A binder for this site must cover exposed aromatic and aliphatic side chains while accommodating the acidic and basic groups around them. The target is a type II secretion system protein GspE N-terminal domain-containing protein from Chloroflexota. All structures and binding effects described here are computed predictions, not laboratory measurements.

Target sequence: MTTLTEATVQDVQLELIRRLNYNALDGERVVKDLLAHRELWRAAMIDRFCFSRPGKLPALGLLKLRDLPDNFWNADTLYVLTPNSESAHKLAQLAEEWGGMVLVHKDREDIESALGGYGYDAAIVSVWWD

Starting minibinder, 73 residues: SEPEELMAQLMKAAGNPDDKEKFFELLRKLRESGDEKILRYVVKFLKRFLREMPDADEEVRRAAEEFIREFDQ

The binder meets the target with helix 1, helix 3 and the loop that follows it. Each candidate is made from the template, the best design so far, and judged against it. Target residues are labelled as such; all others belong to the binder.

## Candidate 1: I38M/M53V

I38 in helix 3 has no stable partner, while loop residue M53 rests against target F51 and R53. The pair is computed to be favorable and enters the template. V53 keeps both contacts, and M38 grazes target M101 and L103. Elsewhere, P17 meets target P54, R48 meets target F51, and E4 is no longer near the like charge of target E96. Better overall seating may explain the gain, but neither mutation can be credited alone.

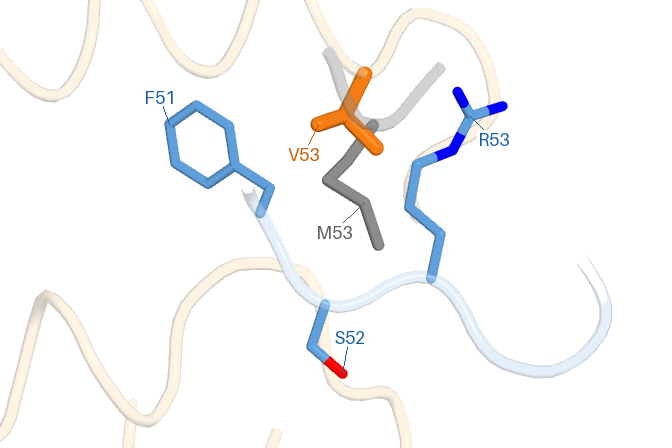
M53V beside target F51, S52 and R53, with the old side chain gray, the new one orange and target residues blue. In every panel, a dashed line is a polar contact in that particular model; only those that persist from model to model count as bonds in the text.

## Candidate 2: E5D

E5 in helix 1 only brushes target K106. Shortening it is computed to be neutral, so the template stands. D5 keeps the same charge and marginal contact, which probably contributes little.

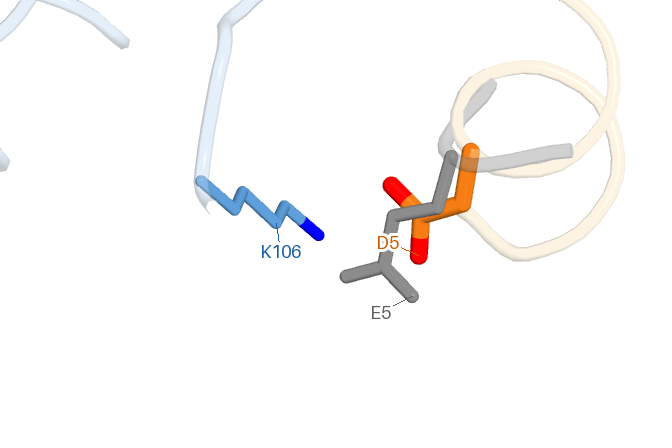
E5D near target K106.

## Candidate 3: K12T/R48D

K12 in helix 1 forms a salt bridge with target D110. R48 in helix 3, although near target R48, pairs with target D76, hydrogen-bonds to the backbone of target F49 and lies against target F51 and W128. The change is computed to be strongly unfavorable and is dropped. T12 has no lasting contact, D48 merely skims target F51 and L60, and the salt bridges of R51 and E52 also disappear. Losing so many charge pairs is the likely cause.

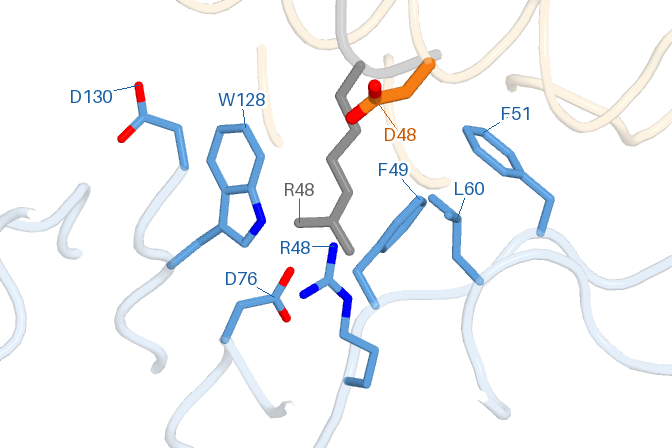
R48D amid target R48, F49, D76 and W128.

## Candidate 4: E4A/D55R

E4 in helix 1 leans on target L103, and loop residue D55 pairs with target R53. Computed to be unfavorable, this candidate is set aside. A4 hardly reaches target L103, and R55 finds no steady partner. Both reduced packing and a reversed charge near an arginine could contribute.

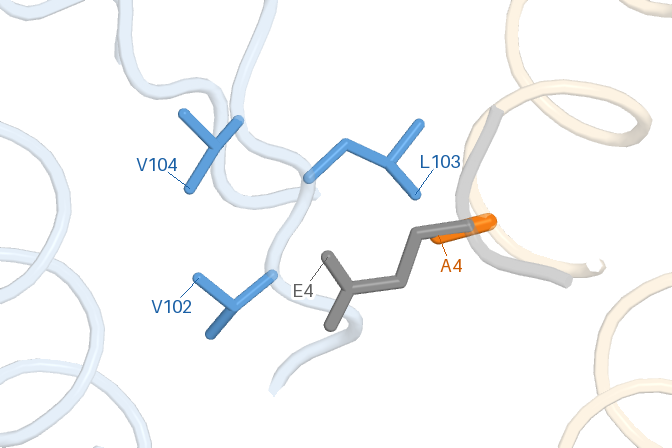
E4A beside target V102, L103 and V104.

## Candidate 5: A8V

A8 in helix 1 makes faint contact with target L103 and H105. Valine is computed to be neutral and is not adopted. V8 packs against both, but M11, P17 and R48 each lose a contact, perhaps cancelling the gain.

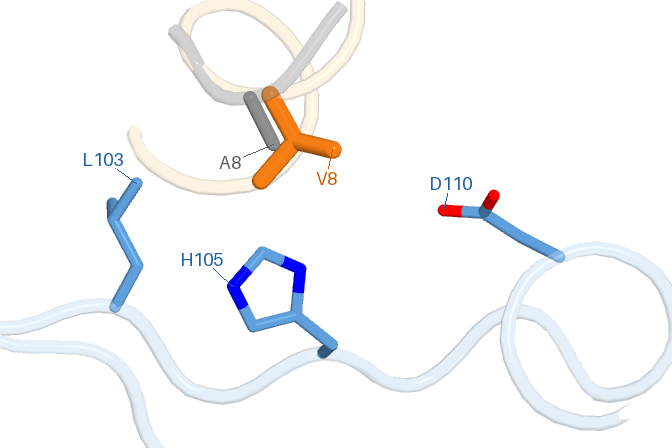
A8V with target L103, H105 and D110.

## Candidate 6: M11V

From helix 1, M11 spans target F49 and M101. The mutation is computed to be unfavorable, and methionine stays. V11 reaches only target F49, and packing shifts elsewhere. A short, branched side chain seems a poor substitute for a long, flexible one here.

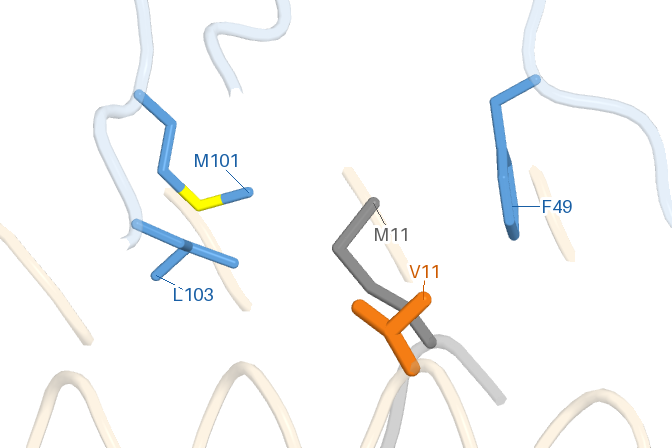
M11V facing target F49, M101 and L103.

## Candidate 7: A8I

A8, still just within reach of target L103 and H105, now becomes isoleucine. This is computed to be favorable and gives a new template. I8 packs against both residues, E4 gains a hydrogen bond to the backbone of target V104, and K44 meets target W128. With one more carbon than valine, isoleucine plausibly fills the space over this strand without costing other contacts.

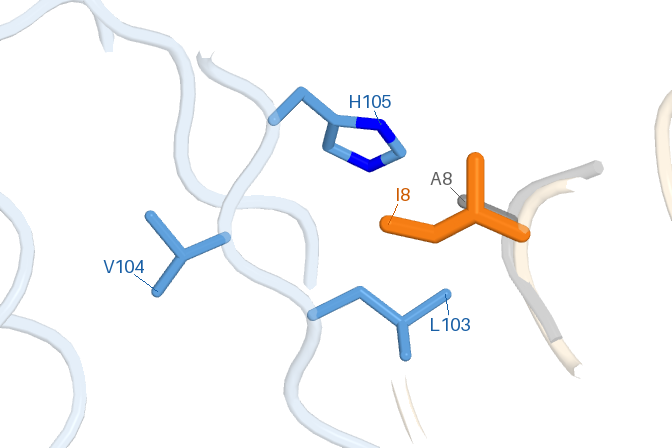
A8I beside target L103, V104 and H105.

## Candidate 8: G15N/Y41W

G15 in helix 1 scarcely touches target S52. Y41 in helix 3 covers target G100 and M101, hydrogen-bonding to the backbone of the former. Together the mutations are computed to be favorable, and both are carried forward. N15 contacts target F51 and bonds to the backbone of target S52. W41 gives up the hydrogen bond but extends its packing to target W128, while M11 leaves target M101. The new polar anchor, the broader ring or both may be responsible.

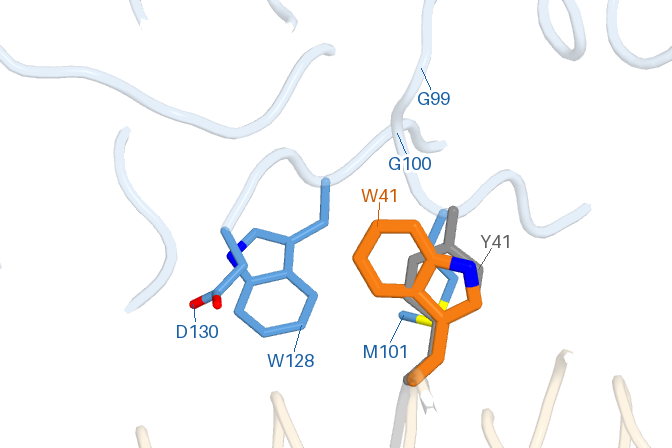
Y41W with target G100, M101 and W128.

## Candidate 9: E4N/M11Q

E4 lies against target L103, and M11 against target F49. The result is computed to be neutral, leaving the template unchanged. Both contacts persist, and N4 bonds to the backbone of target V104. Glutamine resembles methionine in length, suggesting that shape matters more than hydrophobicity at position 11.

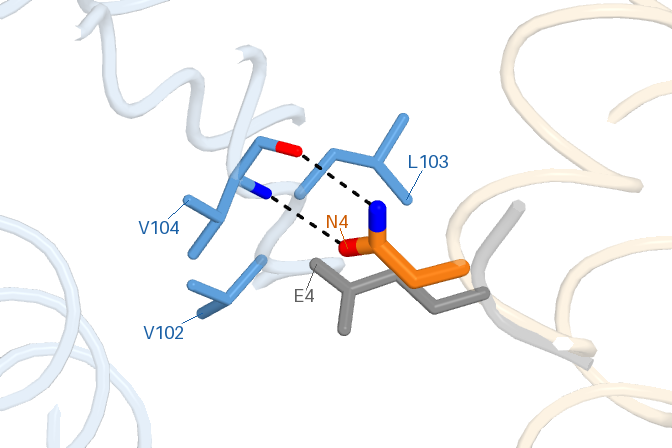
E4N near target V102, L103 and V104.

## Candidate 10: K12E/A14T

In helix 1, K12 pairs with target D110 and A14 sits against target F51. This combination is computed to be unfavorable and is discarded. E12 loses the salt bridge, and although T14 still touches target F51, N15 no longer does. Charge reversal is a plausible cause, as is crowding by threonine.

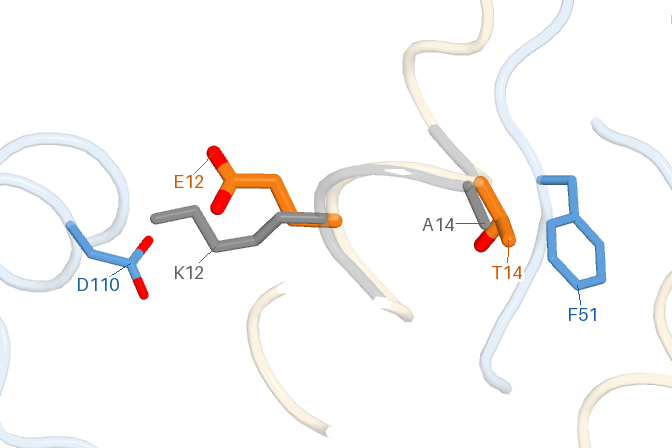
K12E/A14T with target F51 and D110.

## Candidate 11: I8L

I8 covers target L103 and H105. Its isomer leucine is computed to be unfavorable, so isoleucine remains. L8 touches the same residues, and D55 even gains a salt bridge with target K56. The contacts do not explain the loss, though the position of the side-chain branch may matter.

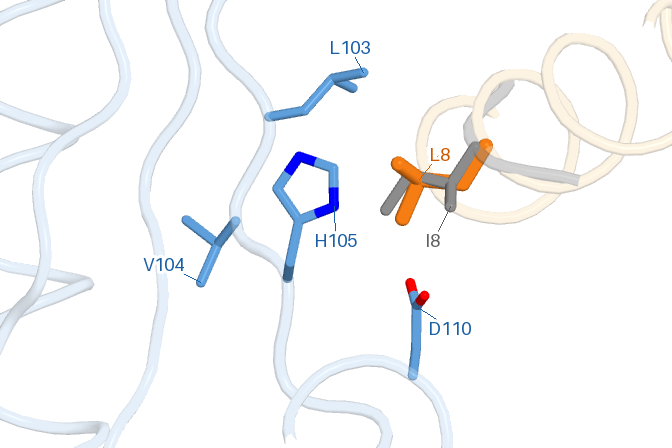
I8L beside target L103, V104 and H105.

## Candidate 12: F49Y/E52I

F49 and E52 in helix 3 both touch target F51; E52 also contacts target L60 and pairs with target R48. Replacing them is computed to be unfavorable, and the template holds. Y49 keeps its contact, I52 packs against target C50, F51 and A59, and binder R48 gains a bridge to target D130. These gains may not repay the lost glutamate pairing, or the added hydroxyl may carry its own cost.

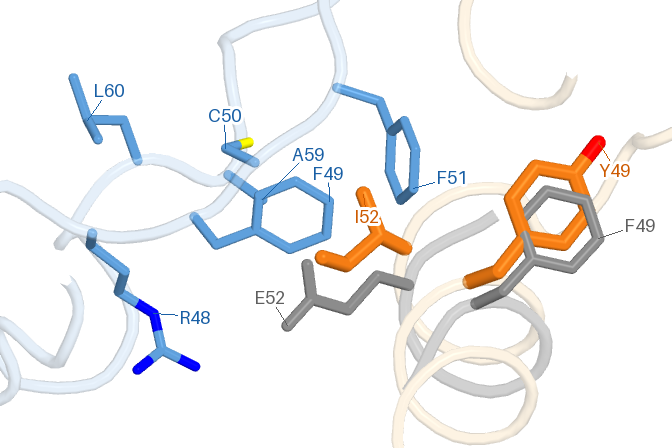
F49Y/E52I among target R48, C50, F51 and A59.

## Candidate 13: N15Y/R48Y

N15 engages target F51 and the backbone of target S52, while R48 engages target D76, W128 and the backbone of target F49. The two tyrosines are computed to be strongly unfavorable, and neither is kept. Y15 loses its hydrogen bond. Y48 retains the backbone bond and packs against target F49, L60 and W128, but cannot form the salt bridge. E52 also loses its bridge, and A14 and F49 leave target F51. Aromatic bulk apparently cannot replace this polar network.

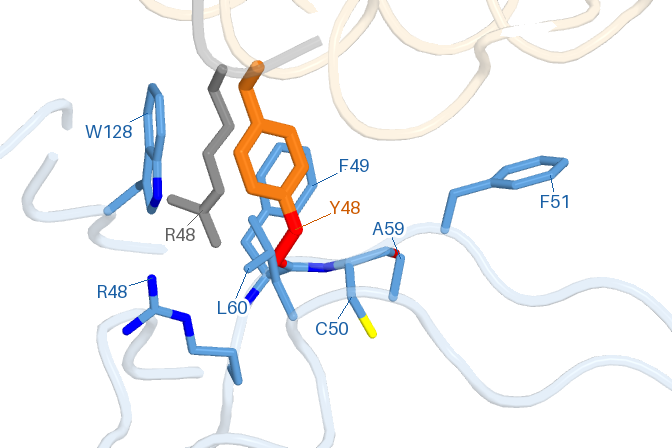
R48Y with target F49, L60 and W128.

## Candidate 14: R48I/E52I

Binder R48 and E52 form salt bridges with target D76 and target R48, respectively. Making both hydrophobic is computed to be strongly unfavorable, and the candidate is rejected. I48 touches only target W128, and I52 meets target F51, A59 and L62. Both bridges vanish, as do the backbone hydrogen bonds from positions 48 and 15, probably leaving polar target groups poorly compensated.

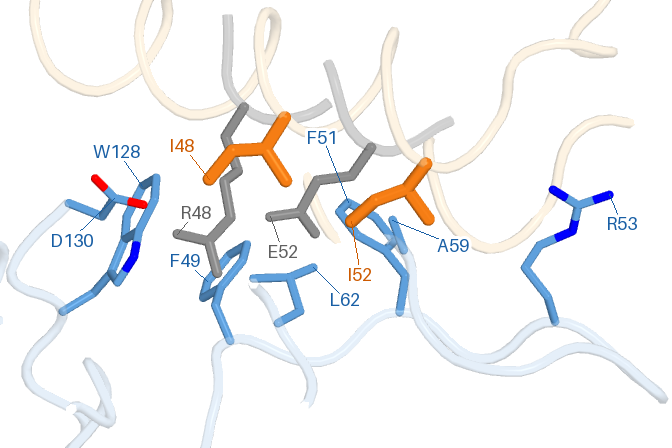
R48I/E52I near target F51, A59, L62 and W128.

## Candidate 15: E4Q

E4 rests on target L103. Removing its charge is computed to be neutral, so glutamate stays. Q4 keeps the packing and bonds to the backbone of target V104. Such a bond may gain little over bonding to water.

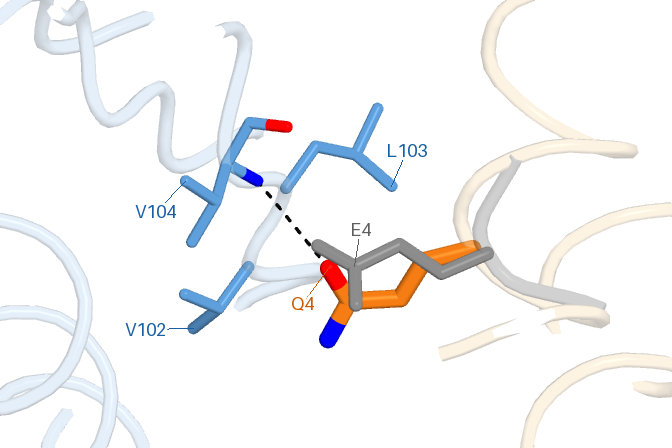
E4Q beside target V102, L103 and V104.

## Candidate 16: K37S/F45R

In helix 3, K37 pairs with target E96, and F45 nestles among target F49, F51 and W128. The double mutation is computed to be strongly unfavorable and goes no further. No reliable bound arrangement emerges, so new contacts cannot be assigned. Putting a charge into an aromatic cluster is a likely problem, though the lysine's removal may also count.

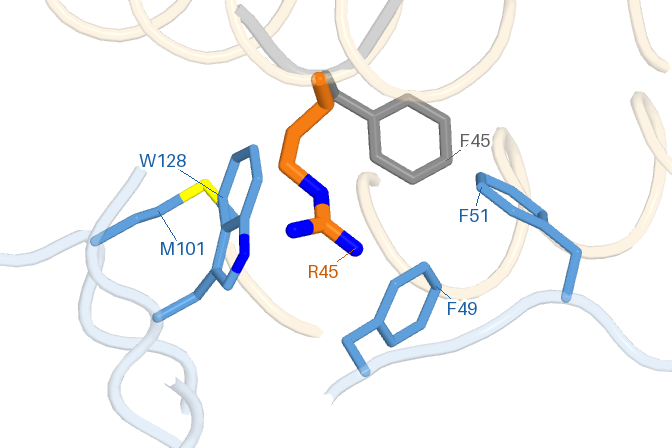
F45R laid onto the template's pose, with target F49, F51, M101 and W128.

## Candidate 17: E4L/K44F

E4 contacts target L103, while K44 in helix 3 lies along target W128 and D130. These hydrophobic replacements are computed to be strongly unfavorable and are not retained. L4 only grazes target V102 and L103, F44 keeps just target D130, and M7 loses target L103. Poorer packing, and a nonpolar ring replacing a positive charge beside an aspartate, may account for the drop.

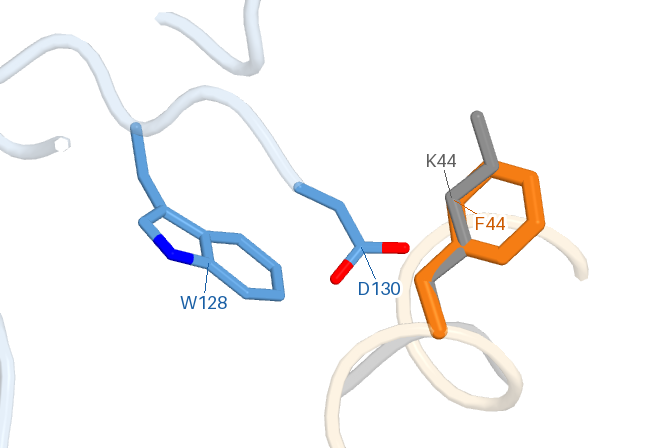
K44F next to target W128 and D130.

## Candidate 18: R48D/F49I

R48 links target D76, W128 and the backbone of target F49, and binder F49 touches target F51. This pair is computed to be strongly unfavorable, so the template is kept. D48 retains only target W128; I49 still meets target F51, but A14 does not. As in candidate 3, aspartate supplies neither of arginine's polar interactions, a likely source of the penalty.

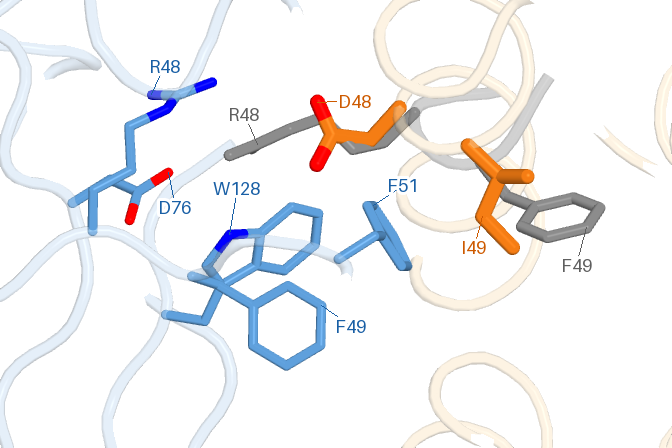
R48D/F49I with target F49, F51, D76 and W128.

## What the target asks of a binder

The best design is candidate 8, which carries A8I/G15N/I38M/Y41W/M53V. It is computed to be far more favorable than the start, and its interface is predicted with confidence.

Final sequence: SEPEELMIQLMKAANNPDDKEKFFELLRKLRESGDEKMLRWVVKFLKRFLREVPDADEEVRRAAEEFIREFDQ

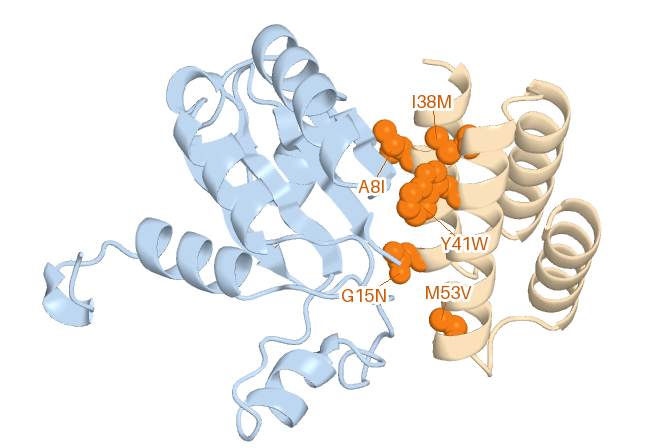
The final complex, with the target pale blue, the binder pale orange and side chains that differ from the start as orange spheres.

The predictions favor a hydrophobic center, with F45 among target F49, F51 and W128, W41 over target G100, M101 and W128, and A14, F49 and V53 around target F51. Along helix 1, where M7 covers target M101 and L103, they favor isoleucine at position 8, the only gain traced to a single mutation, and a long, unbranched side chain at 11. Asparagine at 15, favored together with W41, adds a hydrogen bond to the target backbone.

Around this center, the models favor complementary charges: R48 with target D76, E52 with target R48, K12 with target D110, K37 with target E96 and D55 with target R53, plus K44 beside target D130. Every candidate that replaces binder R48 fares far worse, although each carries a second mutation. Positions 4 and 5 tolerate conservative polar changes. The predictions argue against reversing paired charges, exchanging them for hydrophobic bulk, or placing a charge in the aromatic center.